The target is a Spy/CpxP family protein refolding chaperone from an unclassified Thiomonas.

Target sequence: MGMMGERGMAAGMMGRGDPTARMENRLGAMKAQLQITPQQEPAWDAFKAQAKKQADAMQSMRTTLFEAKGNAPERMEQRTQLMQARVAGMETMTAAMKTLYAELSPGQQAILNQQFGAMRGTRRGAPAGAQ

Starting nanobody, numbered sequentially along the chain: QVQLQESGGGLVQAGGSLRLSCAASGSIFNIYLLGWYRQAPGKLRELVAAILDGDVLRYADSVKGRFTISRDNAKNTVYLQMNSLKAEDTAVYYCNAFEISSGKFYKYWGQGTQVTVSS

Predicted complex (target, then binder):
């Protein structure tokens, strides 16, 4: 056990996981559960590409802000500008979701709605975008 | 080493129109956002309009229906058509690009162009 607290903390920080890989796993499970048909594949692929792009953007923002230079006000301003850009960029994912959703059958839509409700940040005390 | 150069600002009466242009020199790979921000005195710089991946367009609520963003790839230029201008649109307008490269964001800003809407 020894220095497990210190190693555990360091491992936890280094082992936060790659958001892109976690997103790919969730997307793979979702595709399988929805049984996406060949006719639906183009809309699915577009949604998947945007989800992966936003996961990459999230990781890139984290790296950029961690390495940021400047005094505190300058770093806060950079954070605000990046957050504004990130919020705008997420519109591409929303647009792709709407396009995919319109291609799904009612049964597939019901499955997607249920899966989305069970996504990360569960209801139990997670403040995550239950909205 | 991308440079952005704005033009088209000036003084205009409320209800009038202006068209801003932003010429880019150099190439930007993996553009995440290409568009316009504005900053009024004493305020934070805010996103006004953007072109995103897949030509998805985004507008601030305060300008929807009045402003139109577009680009001309042959001229490497981004435009902001501003109609029905209001005094609250008075600001310095900045052309902007965000790029993701090598796992980081890079940002590019023009020098800004003043838009002043009278009365």
């Amino acid at each position: 056990m020894g220095m497990m607290g210190e190693r555990g903390m360091a491992a936890g920080m280094m082992g936060r996981g790659d958001p892109t890989a976690r997103m790919e796993n969730r997307l793979g499970a979702m595709k399988a559960q929805l049984q996406i048909t060949p006719q639906q594949e183009p809309a699915w692929d577009a949604f998947k590409a945007q989800a992966k792009k936003q996961a990459d953007a999230m990781q890139s923002m984290r790296t950029t802000l961690f390495e940021a230079k400047g005094n505190a006000p300058e770093r806060m301003e950079q954070r605000t500008q990046l957050m504004q850009a990130r919020v705008a960029g997420m519109e591409t994912m929303t647009a792709a979701m709407k396009t995919l959703y319109a291609e799904l059958s009612p049964g597939q839509q019901a499955i997607l709605n249920q899966q989305f409700g069970a996504m990360r940040g569960t209801r139990r005390g997670a403040p995550a975008g239950a909205q | 080493q991308v440079q952005l150069q704005e033009s088209g600002g000036g003084l205009v009466q409320a209800g009038g129109s202006l068209r801003l242009s932003c010429a880019a020199s150099g190439s930007i790979f993996n553009i995440y956002l290409l568009g316009w921000y504005r900053q009024a005195p004493g305020k934070l710089r805010e996103l006004v309009a953007a072109i995103l991946d897949g030509d998805v367009l985004r507008y601030a609520d305060s300008v929807k229906g009045r402003f139109t963003i577009s680009r001309d790839n042959a001229k490497n230029t981004v435009y902001l058509q501003m109609n029905s201008l209001k005094a609250e649109d008075t600001a310095v307008y900045y052309c902007n690009a965000f790029e993701i490269s090598s796992g980081k964001f890079y940002k590019y800003w023009g020098q800004g162009t003043q838009v002043t809407v009278s009365s």

All structures and binding changes here are computed predictions, unconfirmed by measurement.

Carrying L52I and D53K, the modelled complex appears far less stable than the starting one, which remains the incumbent. In the binder's CDR2, Leu52 lies against target Ala88, Gly89 and Thr92, while Asp53 hydrogen-bonds to target Gln50 and forms a salt bridge with target Lys53. The variant has no reliable pose. Lysine facing lysine is a plausible cause, though the isoleucine may contribute.

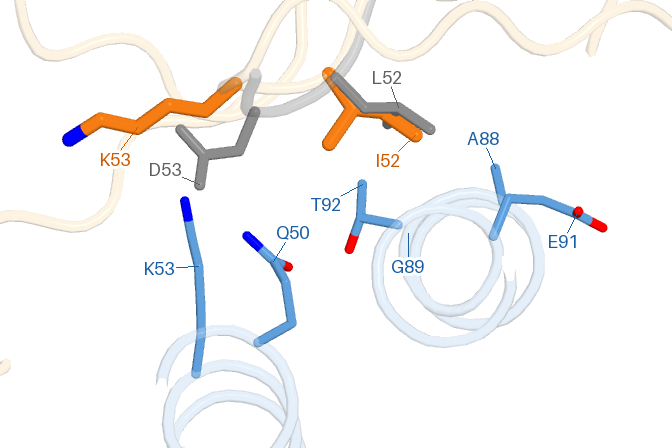
L52I and D53K laid onto the earlier pose, with old side chains gray, new ones orange and target residues blue, including Gln50, Lys53 and Thr92. These views use one predicted model apiece and draw its polar contacts as dashes; the discussion ignores those that don't recur across predictions.

R58Y with G103S pushes predicted binding sharply downward. CDR2's Arg58 rests on target Ala88 and pairs with Glu91, and the backbone of CDR3's Gly103 hydrogen-bonds to target Ser60. The variant cannot be placed confidently. Tyrosine cannot supply the positive charge that suits Glu91, which may explain part of the drop.

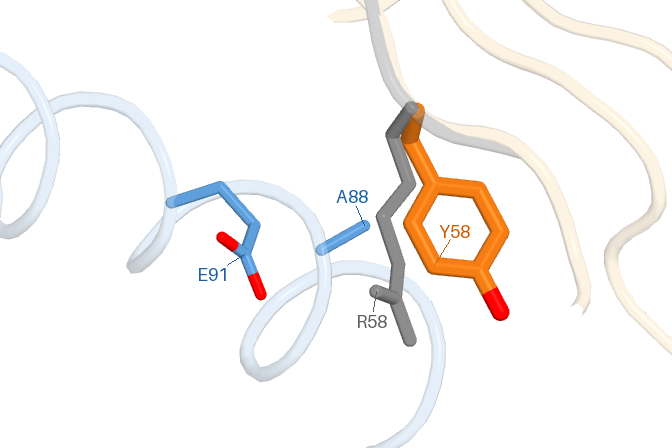
R58Y laid onto the earlier pose, beside target Ala88 and Glu91.

Once L33G and I100V are in the sequence, expected affinity is much lower. Leu33 in CDR1 covers target Ala85, and Ile100 in CDR3 covers target Ala57. Alanines offer little side chain of their own, so shrinking their partners probably leaves gaps, although no dependable pose emerges to show this.

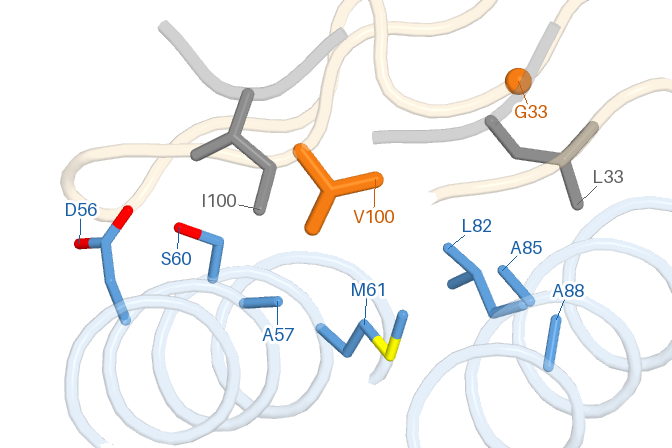
I100V and L33G, with target residues including Ala57, Ala85 and Ala88.

Predicted affinity for the F105L, K107R variant goes down. Both mutations are in CDR3, where Phe105 nestles among target Ala57, Ser60, Met61, Thr64, Leu82 and Arg86, and Lys107 hydrogen-bonds to target Gln81. The new pose is uncertain. Leucine may fill that broad patch less well than a ring, but its effect cannot be separated from the arginine's.

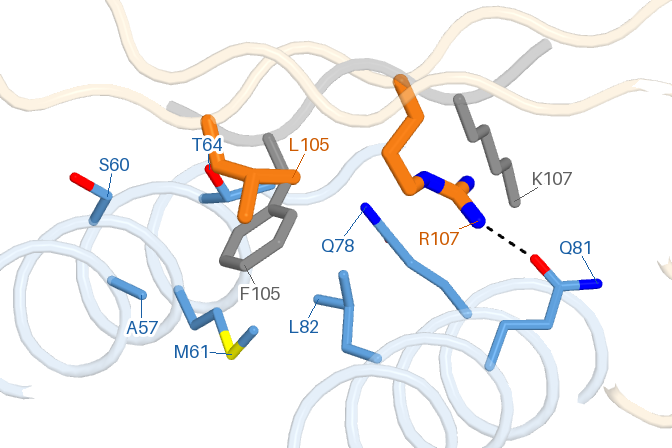
F105L and K107R, with target residues including Met61, Gln81 and Leu82.

The predicted binding verdict for L52T and G54A, both in CDR2, is an improvement, and this variant becomes the incumbent. Thr52 keeps the leucine's contact with target Ala88, gives up Gly89 and now hydrogen-bonds to Thr92. Ala54 only grazes target Gln50 and Thr92, where glycine had no steady contact. Elsewhere, binder Leu33 reaches Ala88, Val56 reaches Glu91 and framework Tyr37 hydrogen-bonds to Gln84, while Tyr32 stops packing against Arg86. A smaller, polar residue at 52 may let the binder settle better on this helix, though the two mutations share the credit.

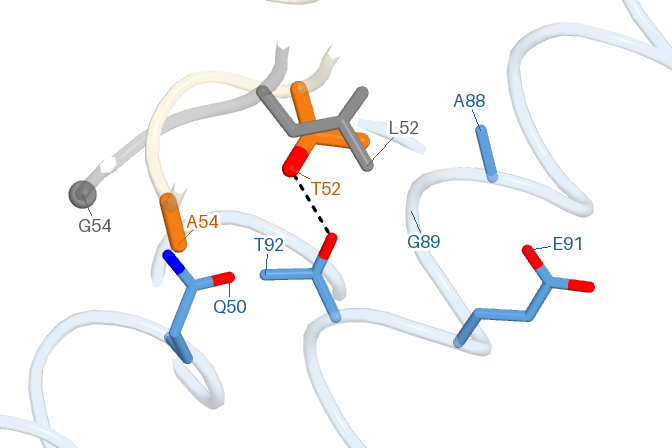
L52T and G54A, with target Gln50, Ala88, Gly89, Glu91 and Thr92.

With V56F and R58A, computed binding comes out much weaker than for the incumbent. In CDR2, Val56 touches target Glu91 and Thr92, whereas the larger Phe56 touches only Thr92. Arg58 lies along target Val87, Ala88 and Glu91 and makes its salt bridge, but Ala58 scarcely reaches Glu91. Binder Tyr37 also loses contact with Gln81. Removing both the arginine's charge and its long chain is the likeliest cost.

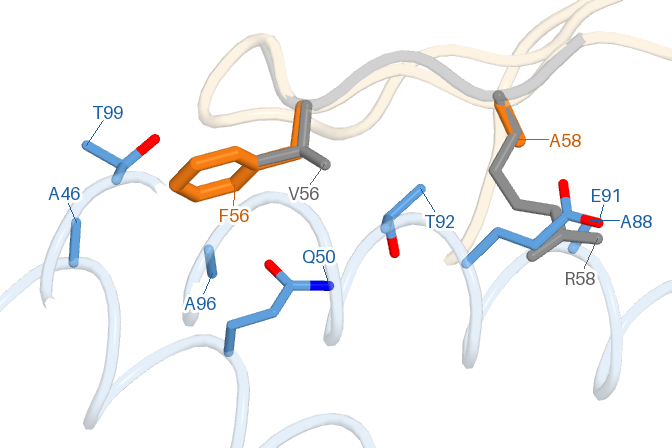
V56F and R58A, with the old binder laid onto the new pose near target Ala88, Glu91 and Thr92.

Carrying V56S and F98V, the predicted complex appears far less stable than the incumbent. Serine shortens the side chain that meets target Glu91 and Thr92, and valine replaces a CDR3 ring spanning target Gln81, Leu82 and Ala85. No trustworthy pose results. Thinner hydrophobic cover at both sites is a reasonable guess.

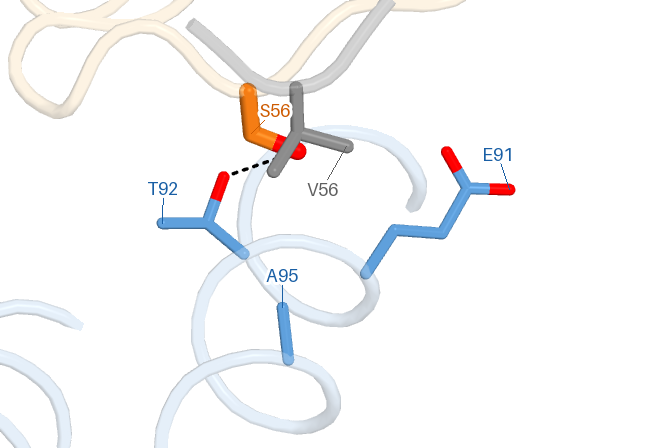
V56S beside target Glu91, Thr92 and Ala95.

I100M with K107S pushes predicted binding upward, and both mutations join L52T and G54A in the new incumbent. Where Ile100 touches only target Ala57, the longer, flexible Met100 extends across Asp56, Ala57 and Ser60. Ser107 keeps the hydrogen bond to target Gln81, so that bond does not need a lysine, and binder Asn96 gains one to the same glutamine. Binder Tyr32 loses its hydrogen bond to Arg86, and Tyr37 its contact with Gln81. The wider methionine contact and the polar pairing at Gln81 could each be helping.

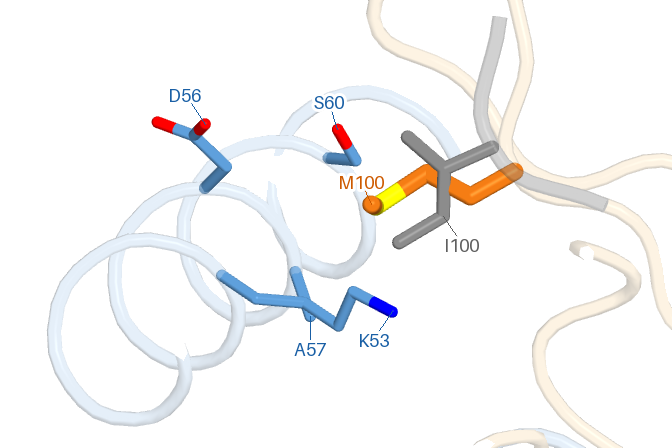
I100M with target Lys53, Asp56, Ala57 and Ser60.

Once T52L and G103L are in the sequence, modelled affinity is far lower. Leu52 recovers its original contacts with target Ala88, Gly89 and Thr92 but cannot make the threonine's hydrogen bond. Gly103 only brushes target Ser60 and Thr63, while Leu103 leans on Asp56 and Gln59. Binder Asp53, Lys104 and Trp109 gain contacts, but Leu33 leaves Ala88, Tyr37 loses its bond to Gln84 and framework Leu47 parts from that glutamine too. Some of the gains that arrived with Thr52 thus leave with it, which suggests it matters, although Leu103 may also be shifting the binder.

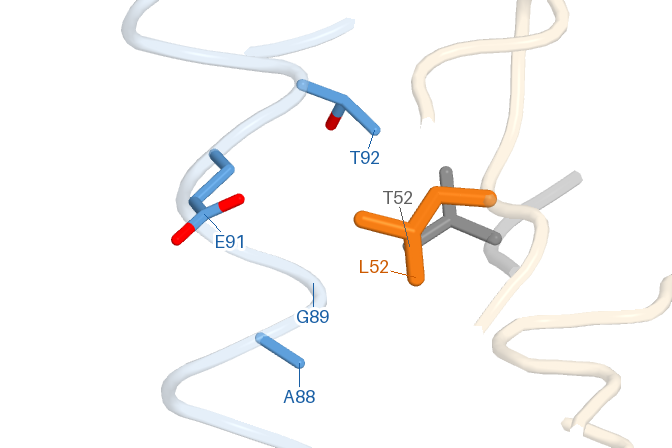
T52L with target Ala88, Gly89, Glu91 and Thr92.

Predicted affinity for the D53S, F98H variant goes down steeply. Ser53 trades the salt bridge with target Lys53 for a hydrogen bond. His98 retains only Ala85 from the phenylalanine's patch, letting go of Gln81 and Leu82. Hydrogen bonds from binder Asn96 and Ser107 to Gln81 and from Tyr37 to Gln84 disappear, while Arg58 gains one to Gln84 and Trp109 meets Gln81. A polar ring at 98 seems to unsettle its neighbours.

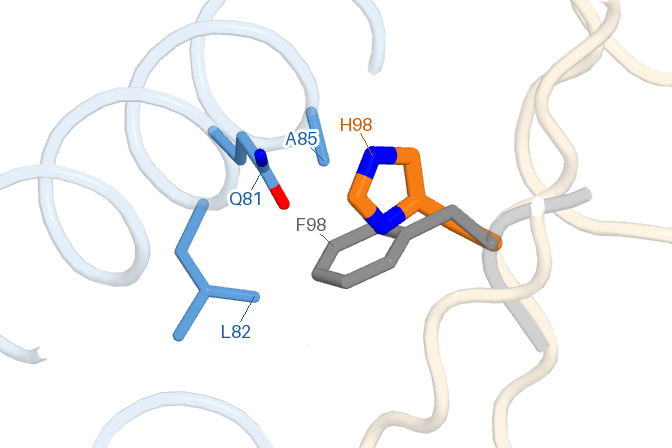
F98H with target Gln81, Leu82 and Ala85.

For F29S and F98L, the predicted verdict is that binding holds about steady, and the incumbent stays. Position 29 in CDR1 has no lasting target contact as either residue. Leu98 keeps Leu82 but loses Gln81 and Ala85, and binder Leu33, Tyr37 and Arg58 each give up an interaction. The contacts do not explain why this costs so little, though hydrophobic cover of target Leu82 may be the important part of position 98's job.

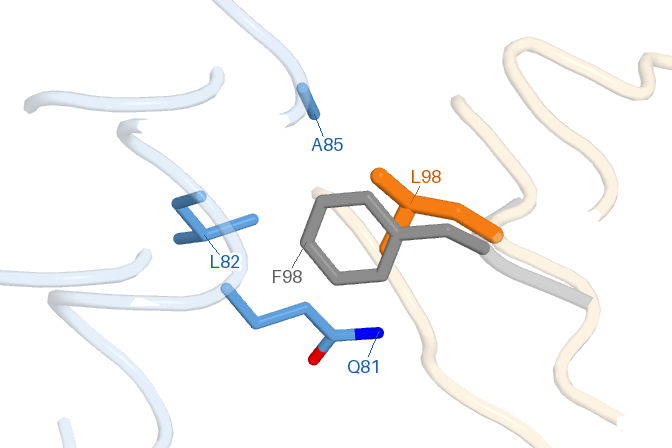
F98L with target Gln81, Leu82 and Ala85.

With D53S and F98I, computed binding comes out weaker than for the incumbent. Ser53 again makes a hydrogen bond to target Lys53 in place of the salt bridge, and Ile98 touches Gln81 but neither Leu82 nor Ala85. This variant differs from the D53S, F98H variant only at 98 and falls less, so isoleucine appears better tolerated there than histidine. The cost of D53S itself remains unresolved.

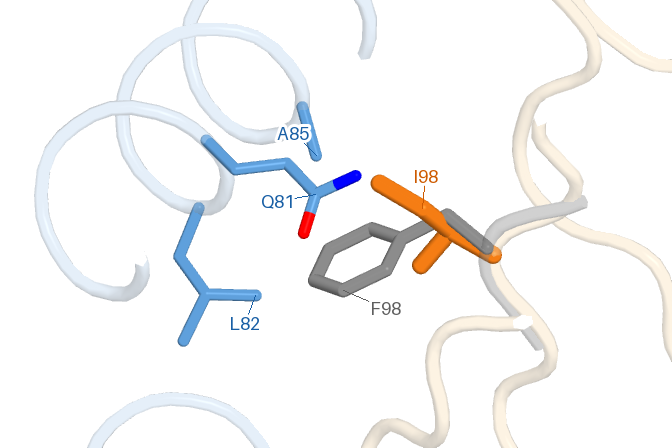
F98I with target Gln81, Leu82 and Ala85.

Carrying D53L and N96R, the modelled complex appears much less stable than the incumbent. Leucine removes the charge facing target Lys53, and arginine replaces the compact CDR3 asparagine that hydrogen-bonds to target Gln81. With the pose unresolved, either the lost salt bridge or crowding near Gln81 could be responsible.

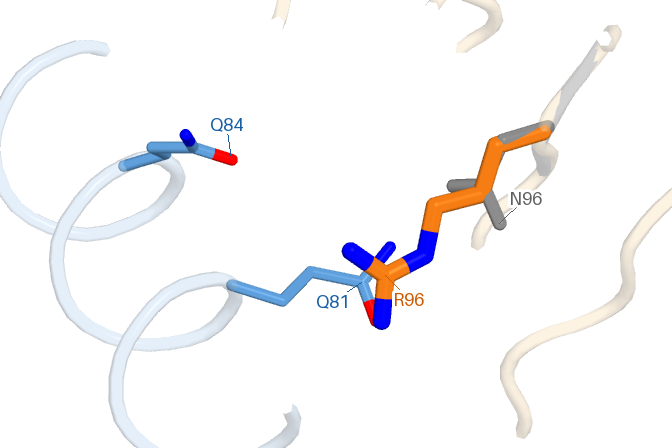
N96R laid onto the earlier pose, beside target Gln81 and Gln84.

T52K with R58F pushes predicted binding far downward. Lysine puts a long, charged chain where threonine fits against target Ala88 and Thr92, and phenylalanine cannot form a salt bridge with Glu91. No convincing pose is found, and the likely reason is that CDR2 gives up both polar anchors on this helix at once.

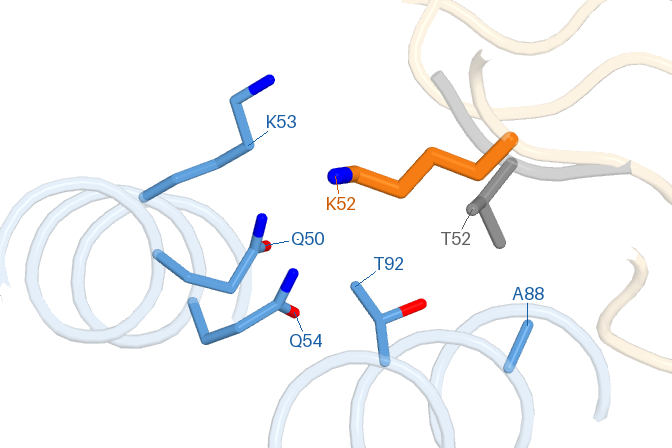
T52K laid onto the earlier pose, with target residues including Lys53, Ala88 and Thr92.

Once V56F and R58N are in the sequence, expected affinity is lower. Phe56 keeps the valine's contacts with target Glu91 and Thr92 and adds Ala95, but binder Thr52 loses its bond to Thr92. Asn58 hydrogen-bonds to Glu91, without the arginine's charge or its reach to Val87 and Ala88. The drop is milder than with V56F and R58A, perhaps because a polar link survives, although the incumbent has changed in between.

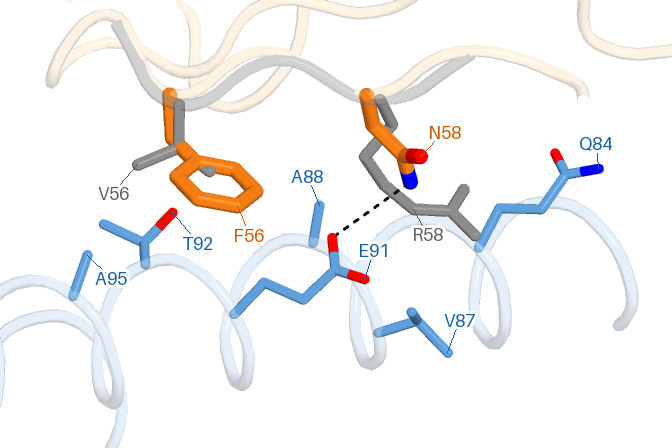
R58N and V56F, with target residues including Val87, Glu91, Thr92 and Ala95.

Predicted affinity for the G103S, F105Y variant goes down sharply. Ser103 makes a backbone hydrogen bond to target Ser60, which the glycine only skims. Tyr105 reproduces the phenylalanine's contacts with target Ala57, Ser60, Met61 and Leu82 and its backbone bond to Thr64. Binder Tyr32, Arg58 and Met100 lose packing against Gln54, Ala88 and Asp56, respectively. These changes hardly account for so large a fall. The added hydroxyl may be unwelcome in a greasy site, or the loop may need glycine's flexibility.

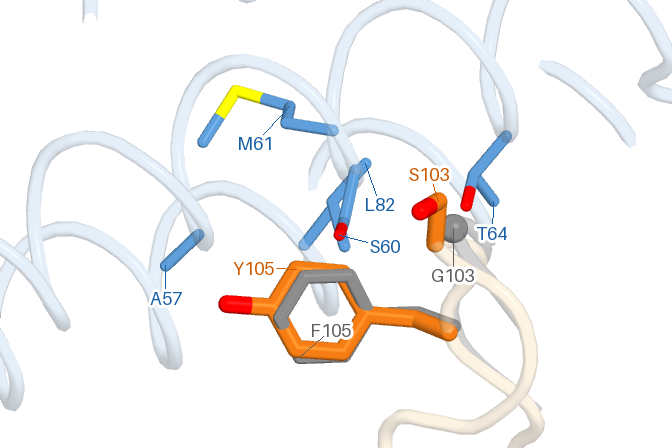
F105Y and G103S, with target Ala57, Ser60, Met61, Thr64 and Leu82.

The best design overall carries L52T, G54A, I100M and K107S. It has a confidently modelled interface and is predicted to bind far better than the start.

Final sequence: QVQLQESGGGLVQAGGSLRLSCAASGSIFNIYLLGWYRQAPGKLRELVAAITDADVLRYADSVKGRFTISRDNAKNTVYLQMNSLKAEDTAVYYCNAFEMSSGKFYSYWGQGTQVTVSS

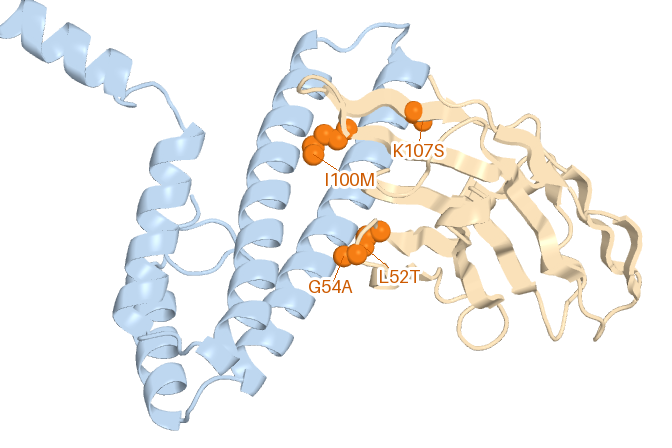
The final complex, with the target pale blue, the binder pale orange and side chains that differ from the start as orange spheres.

Against this helical, alanine-rich site, the predictions favor hydrophobic cover in the middle and matched polar groups around it. That means binder Phe105 against target Met61 and Leu82, Met100 along Asp56 to Ser60, Leu33 over Ala85 and Ala88, and Val56 beside Thr92. Position 98 suits phenylalanine or leucine reaching Leu82. Binder Tyr32 also lies across Ala57, Met61 and Ala85 and hydrogen-bonds to Gln54, though it is never varied.

The favored polar partners are a small threonine at 52 for target Thr92, accompanied by Ala54, then Asn96 and Ser107 for Gln81, and Tyr37 for Gln84. Binder Asp53, Arg58 and the unvaried Lys104 complement the charges of target Lys53, Glu91 and Glu67.

The predictions argue against removing the charges at 53 or 58, placing a long side chain at 52, stripping back Leu33, putting histidine at 98, or replacing Gly103 or Phe105. Because every variant pairs two mutations, these preferences are inferences, firmest where they recur with different partners, as for Asp53, Arg58 and Gly103.